# Design review: a nanobody against an Acinetobacter HTH protein

The target is a DNA-binding helix-turn-helix (HTH) domain-containing protein from Acinetobacter, possibly a single domain of it. All structures and binding effects described here are computational predictions, and none has been measured.

Target sequence: MAQKVATPLIQVDPAVFTRFIQENDGAVRGLLLSQLEDILIQGCMAVYGNNQTRIAEALGVNRGTLRTRMKELGYIGL

Starting nanobody: EVQLVESGGGLVQAGGSLRLFCAASGFSLGGYGMAWLRQAPGKRREWVALISITGFAQYADSVKDRFTISRDNAKNTVSLQMNSLKPEDTAIYFCARHDSRDRPLWGQGTQVTVSS

Predicted structure:
Amino acid sequence: MAQKVATPLIQVDPAVFTRFIQENDGAVRGLLLSQLEDILIQGCMAVYGNNQTRIAEALGVNRGTLRTRMKELGYIGL
Amino acid sequence: EVQLVESGGGLVQAGGSLRLFCAASGFSLGGYGMAWLRQAPGKRREWVALISITGFAQYADSVKDRFTISRDNAKNTVSLQMNSLKPEDTAIYFCARHDSRDRPLWGQGTQVTVSS
Repeated sequence: MAQKVATPLIQVDPAVFTRFIQENDGAVRGLLLSQLEDILIQGCMAVYGNNQTRIAEALGVNRGTLRTRMKELGYIGL
Repeated sequence: EVQLVESGGGLVQAGGSLRLFCAASGFSLGGYGMAWLRQAPGKRREWVALISITGFAQYADSVKDRFTISRDNAKNTVSLQMNSLKPEDTAIYFCARHDSRDRPLWGQGTQVTVSS
């Protein structure tokens, strides 16, 4: 019986990813996680509109946490 | 030392265009949301444009469809293309690095003056 392997939602170009690691030594994890979070917020805005409460629900975070991250990522002004 | 430096300001006739540049040194822009703000004489500083770390842009209603924010992480710069300029756009323009946990990093600003 063949074992079914789920296709990952996220795929990276190995050459691009190698360069990212080399160019961001010491900061790779933080930068990559922030880019993913940016993409998630962007996607939720596209699906649910610019509604922070609904976006927070979709992402599984409280609204205060979402608002803090949106400020840091450049979605809300200071 | 961490620093933002704005440039590209000047005097321009109404209806004209300018492009502002913001150069970062001492840190990589790629990890931060970035903004342009402006302050006219006697008024409070207001945001103009925001750009997320992956390039999602948002604009104040007063500049929407006239201004375009962009980032070039390889050159470590953010720019603001300003078209169809109005006298109301006259202000000092500041580039800012967003961080809700620390004070925002600001440049010294660049003056834009739009004559009628």

Residues are numbered sequentially along each chain, without an antibody numbering scheme.

## How the starting design sits

The binder's CDR2 lies against a target helix. Binder Ser52, Thr54 and the backbone of Ile53 hydrogen-bond to target Asp38, while binder Phe56 rests on target Gln42, Met45 and Tyr75. Along the target's C-terminal tail, binder Leu50 meets Ile76 and Gly77. CDR3 reaches target Lys71, Glu72 and Leu78. This sequence is the current lead at the outset, and each design is built on and compared with the lead of the moment.

## CDR2 on the helix and CDR3 near target Glu72

T54A+F56R+Q58I is predicted to bind more weakly. The model cannot place this variant reliably, so any explanation is inferred from the lead. Alanine lacks the hydroxyl that binder Thr54 offers target Asp38 and Gln42, arginine puts a charge where an aromatic ring sat, and isoleucine cannot reproduce the bond from binder Gln58 to the backbone of target Tyr75.

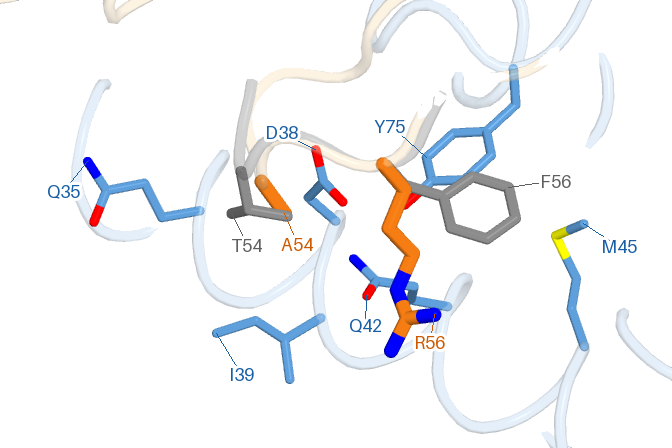
T54A and F56R laid onto the earlier pose near target Asp38, Gln42, Met45 and Tyr75, with old side chains gray, new ones orange and target residues blue. In every panel, a dashed line is a polar contact in that particular model; only those that persist from model to model count as bonds in the text.

H98Y is predicted to be neutral and is not kept. Binder His98 hydrogen-bonds to the backbone of target Lys71 and touches Glu72, Gly77 and Leu78. Tyrosine lies against target Lys71 and Leu78 without that bond, suggesting that a larger ring can compensate for it.

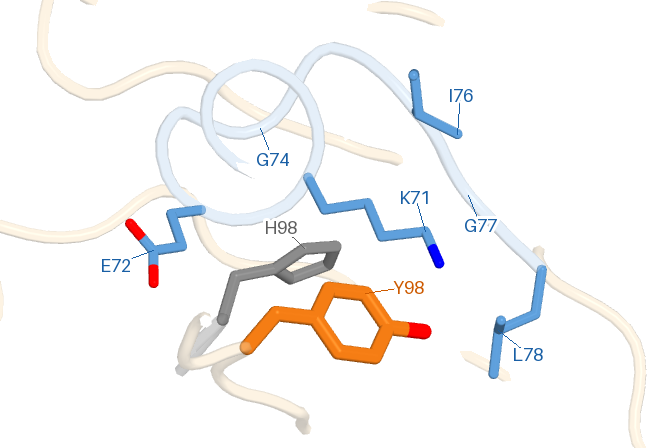
H98Y beside target Lys71, Glu72, Gly77 and Leu78.

For I51P+D99T+R101P, the predicted effect is negative. The original residues make little or no target contact, and the variant's placement is uncertain, so contacts do not explain the result. The prolines may distort the binder's loops.

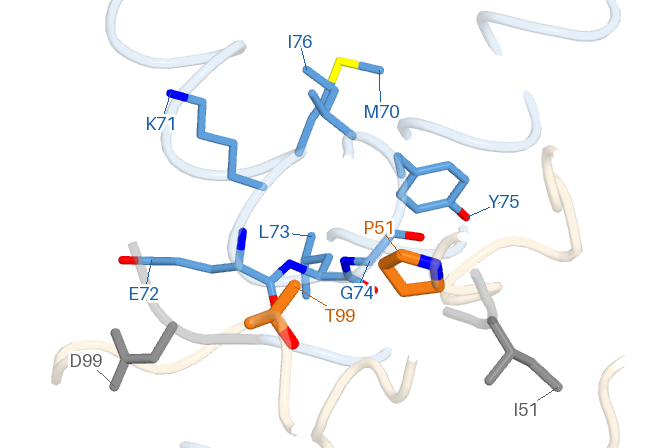
D99T and I51P laid onto the earlier pose, with target Met70 through Ile76.

I51W+I53K+P104I is expected to hurt. In the lead, binder Ile53 nestles among target Ser34, Gln35, Asp38 and Leu73, and binder Pro104 touches target Leu78. Lysine may suit that snug site poorly, and tryptophan adds bulk beside it. With no dependable model of the complex, the cause stays open.

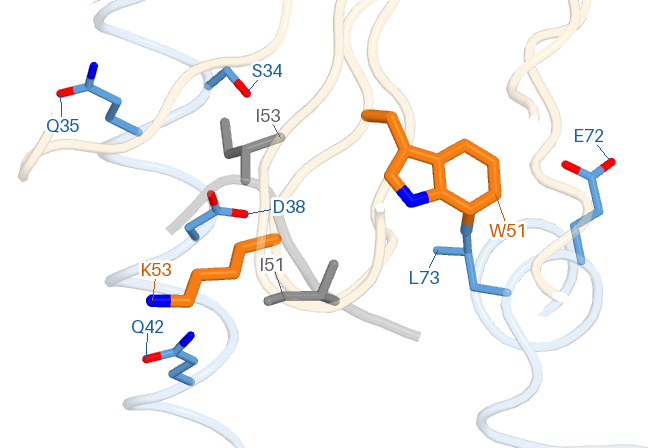
I53K and I51W near target Ser34, Gln35, Asp38 and Leu73.

G30S+G33T+S52T leaves predicted binding about the same, and the lead stands. Both binder glycines only graze the target, and threonine retains a hydroxyl like the one binder Ser52 presents to target Asp38. That could explain the tolerance, although the new geometry is unresolved.

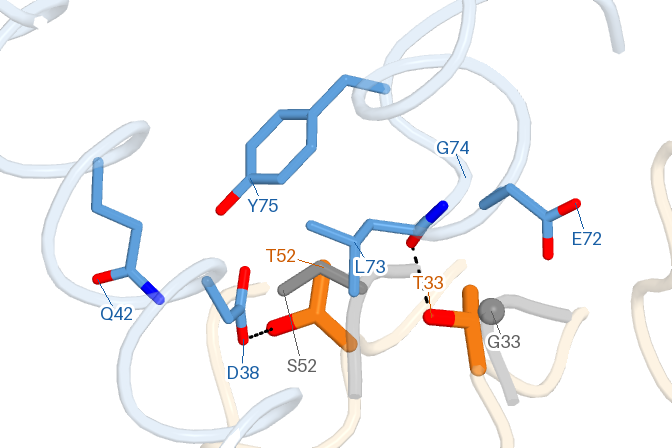
S52T and G33T with target Asp38, Glu72, Leu73 and Tyr75.

L50A+S52G+F56P is predicted to be deleterious. It trims the side chain facing target Ile76 and Gly77, removes a hydroxyl bonded to target Asp38, and replaces the ring against target Tyr75 with proline. Any of these could matter, and no trustworthy pose emerges to distinguish them.

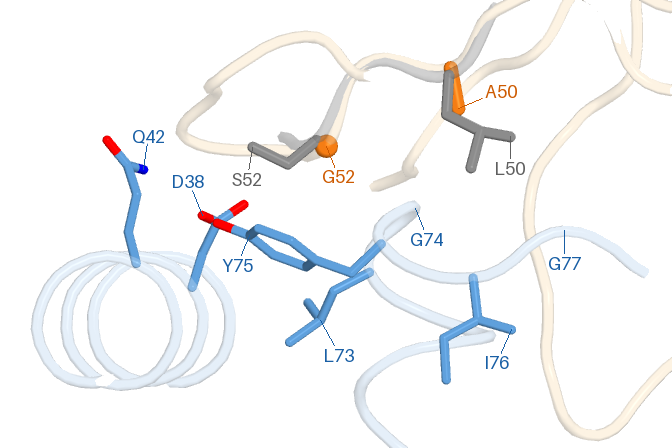
S52G and L50A laid onto the earlier pose near target Asp38, Tyr75, Ile76 and Gly77.

F56L alone is expected to hurt. The variant is not placed with confidence, but the loss belongs to this one substitution. Since leucine is also hydrophobic, the surface formed by target Gln42, Met45 and Tyr75 probably favors the broad, flat ring of phenylalanine.

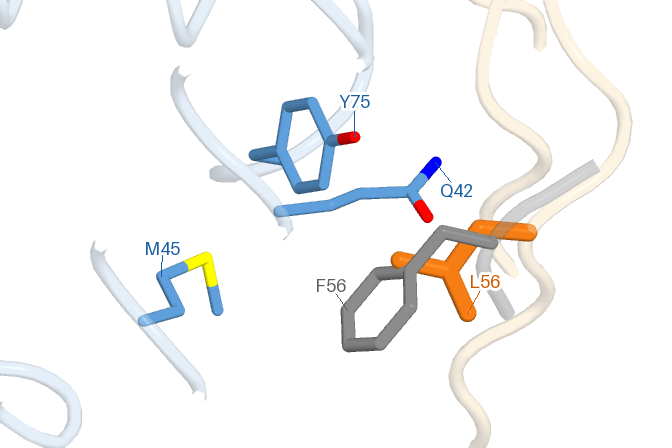
F56L against target Gln42, Met45 and Tyr75.

## The target's C-terminal tail

L50S is predicted to bind much more tightly and becomes the current lead. Where leucine lay against target Ile76 and Gly77, serine sits against target Gly74. Binder His98 also gains contact with Gly74, and framework Trp47 reaches target Leu78. A plausible reading is that leucine crowds the tail, whereas a small polar side chain suits its exposed backbone and lets it settle against the binder.

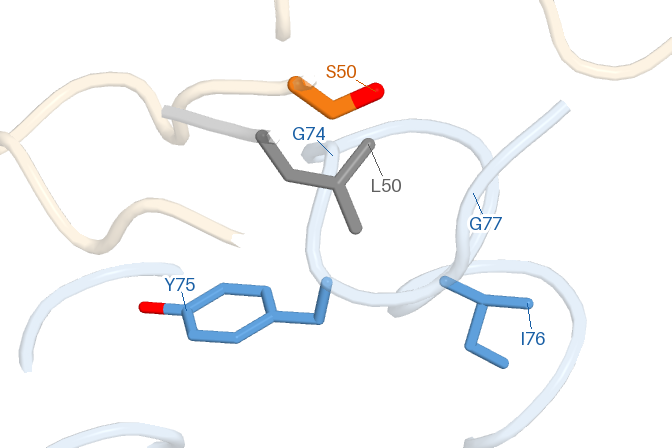
L50S beside target Gly74, Tyr75, Ile76 and Gly77.

## CDR1 and CDR3 at the rim

The predicted effect of G31W is negative, so it is not kept. Binder Gly31 only brushes target Leu31 and Ser34, while tryptophan reaches target Phe20 and Gln35. Binder Tyr32 gains contact with target Leu31, and binder Thr54 a bond to target Tyr75. However, the backbone hydrogen bond between binder Gly33 and target Glu72 disappears, as do the contacts of binder Ile53 with target Leu73 and binder Phe56 with target Gln42. The ring seems to gain surface here by unsettling the core.

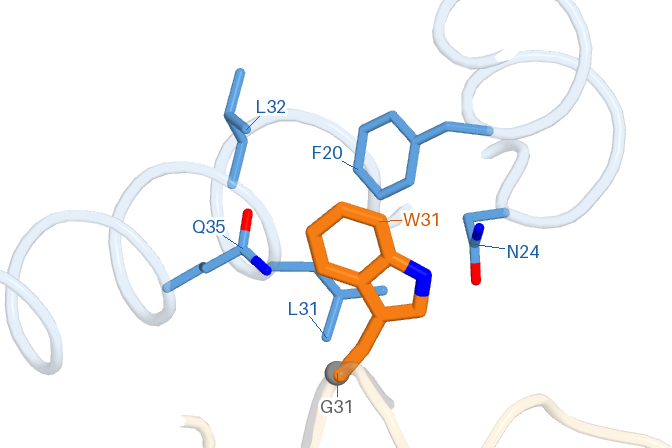
G31W near target Phe20, Leu31 and Gln35, with the old binder laid onto the new pose.

G30L+H98Y+D102G is predicted to be beneficial, and all three substitutions join L50S in the current lead. Binder Leu30 makes a hydrophobic contact with target Leu31, which glycine hardly reached. Binder Tyr98 rests on target Lys71 and Ile76, giving up histidine's backbone bond, and binder Gly102 just skims target Thr68.

The neighbors adjust too. Binder Tyr32 meets target Glu72, and binder Ser50 bonds to the backbone of target Gly74 and touches Ile76. Binder Gln58 and Ser100 lose their hydrogen bonds, and Trp47 leaves target Leu78. Because H98Y alone was neutral earlier, Leu30 is a tempting explanation, but no variant isolates it.

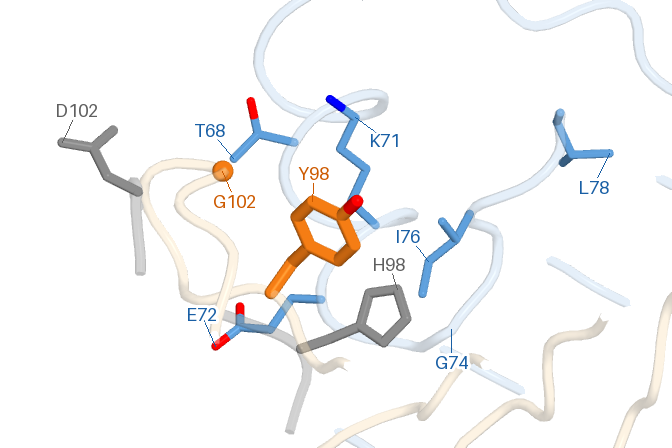
H98Y and D102G with target Thr68, Lys71, Glu72 and Ile76.

## The core around target Asp38 and Gly74

T54A+F56R+Y98R is predicted to bind far more weakly. It removes the hydroxyl bonded to target Asp38 and Gln42, along with the rings lying on target Tyr75 and Ile76. The bound arrangement is uncertain, but losing these anchors while adding positive charge near target Lys71 is a reasonable explanation.

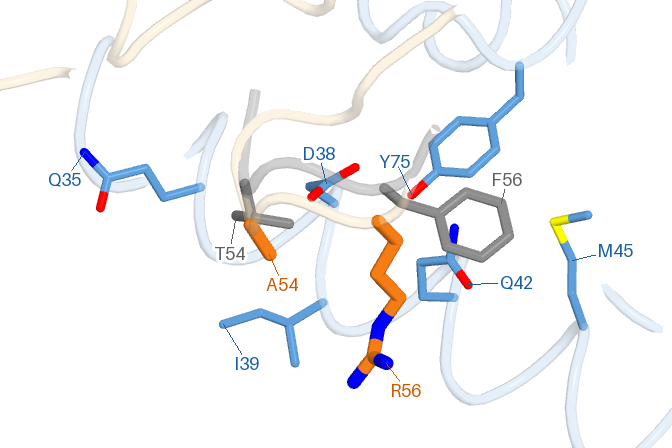
T54A and F56R near target Asp38, Gln42, Met45 and Tyr75.

I53P is expected to hurt. Proline still touches target Asp38 and Leu73, but loses isoleucine's backbone hydrogen bonds to both and its contacts with target Ser34 and Gln35. Proline has no backbone NH to donate and restricts the loop's shape, which probably accounts for the loss. Binder Tyr32 and Ser50 also lose contacts, and new ones from binder Leu37 and Gln58 to the tail evidently do not compensate.

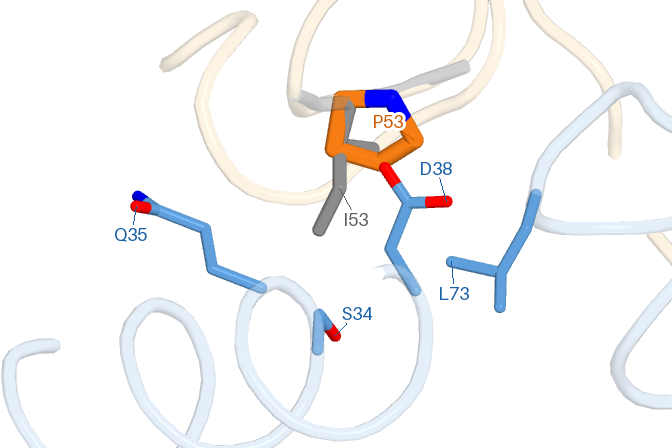
I53P among target Ser34, Gln35, Asp38 and Leu73.

With Y32F+S50I+S100T, the predicted effect is negative. Binder Ile50 touches target Gly74, Tyr75 and Ile76 but cannot make serine's hydrogen bond. Binder Phe32 has less contact with target Glu72 than tyrosine had, and position 100 stays marginal. Binder Tyr98 moves from target Ile76 to Leu78. The result fits a preference for a small polar residue at position 50, though the other substitutions may contribute.

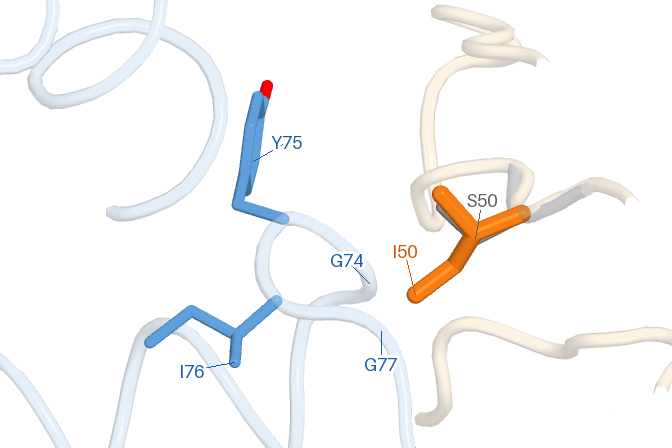
S50I against target Gly74 through Gly77.

Y32L+I51W+S52R is predicted to be strongly deleterious. Binder Arg52 forms a salt bridge with target Asp38 and a hydrogen bond to Tyr75, but the whole binder shifts. Its residue 32 leaves target Glu72 for Phe20, Trp51 finds no lasting contact, Ser50 releases the tail, and Ile53 loses its backbone bond to target Asp38. The larger side chains probably cost more in fit than the charge pair returns.

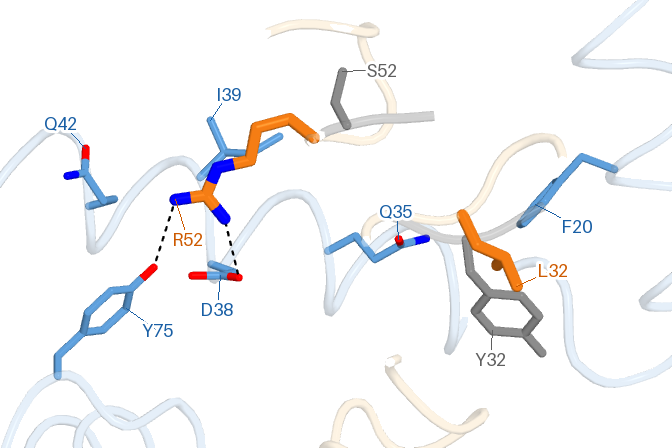
S52R and Y32L near target Phe20, Asp38, Gln42 and Tyr75, with the old binder laid onto the new pose.

Y32V+S50K+S52A is expected to hurt badly. Binder Val32 keeps contact with target Glu72, but binder Ala52 cannot bond to target Asp38, and binder Lys50 bonds to the backbone of target Gly77 instead of Gly74. Binder Leu30 and Trp47 lose contacts, and Ile53 loses its backbone bond to target Leu73. The two short serines may be what holds the surfaces at a favorable spacing.

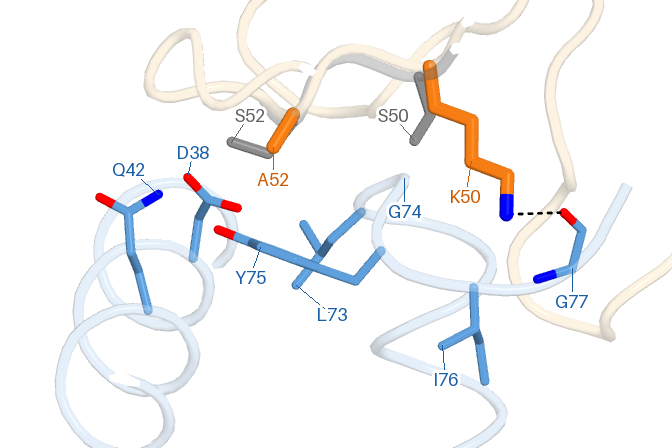
S52A and S50K with target Asp38, Gly74, Tyr75 and Gly77.

## CDR1 beside target Leu31

G31W+M34I+R101D is predicted to bind more tightly and becomes the current lead. Where glycine only grazed target Leu31, binder Trp31 now covers target Ala27, Gly30 and Leu31, whose small alanine and glycine leave room for a flat ring. Binder Ile34 and Asp101 make only glancing contact, like the residues they replace. Binder Trp47 and Ser50 gain hydrogen bonds to the backbone of target Ile76, though Ser50 no longer packs against that residue.

G31W alone was unfavorable on an earlier lead, where the ring faced target Phe20 and Gln35. The neighboring binder Leu30 may now steer it to a better site, but the effects of M34I and R101D cannot be separated from it.

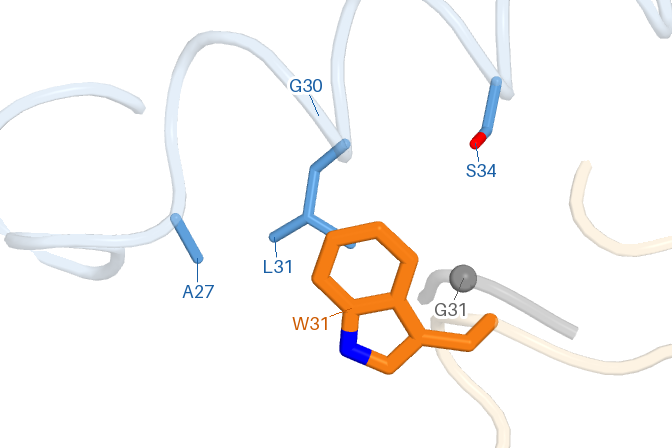
G31W against target Ala27, Gly30, Leu31 and Ser34.

## The whole interface

The best design overall is this lead, G30L+G31W+M34I+L50S+H98Y+R101D+D102G. It is predicted to bind far more tightly than the start, and its interface is modelled with confidence.

Final sequence: EVQLVESGGGLVQAGGSLRLFCAASGFSLLWYGIAWLRQAPGKRREWVASISITGFAQYADSVKDRFTISRDNAKNTVSLQMNSLKPEDTAIYFCARYDSDGRPLWGQGTQVTVSS

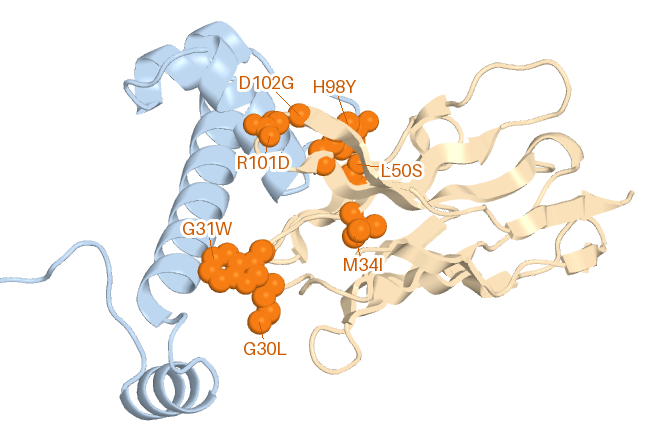
The final complex, with the target pale blue, the binder pale orange and side chains that differ from the start as orange spheres.

## What this target wants from a binder

The predictions favor an intact CDR2 core: short hydroxyl side chains at binder positions 52 and 54 for target Asp38, isoleucine at 53 with its backbone free to hydrogen-bond, and an aromatic ring at 56 against target Gln42 and Tyr75. Single substitutions support Ile53 and Phe56, while the case for 52 and 54 rests on contacts and combined changes.

The clearest predicted gain is serine at binder position 50, which joins Trp47 in engaging the backbone of the target's tail. Either histidine or tyrosine serves at binder position 98. Hydrophobic residues at binder positions 30 and 31 appear favorable around target Leu31, provided the core stays seated and binder Gly33 keeps its backbone bond to target Glu72.

The predictions disfavor designs with proline in CDR2, bulky residues at binder positions 50 to 52, or long charged side chains in the core, even when these add a salt bridge.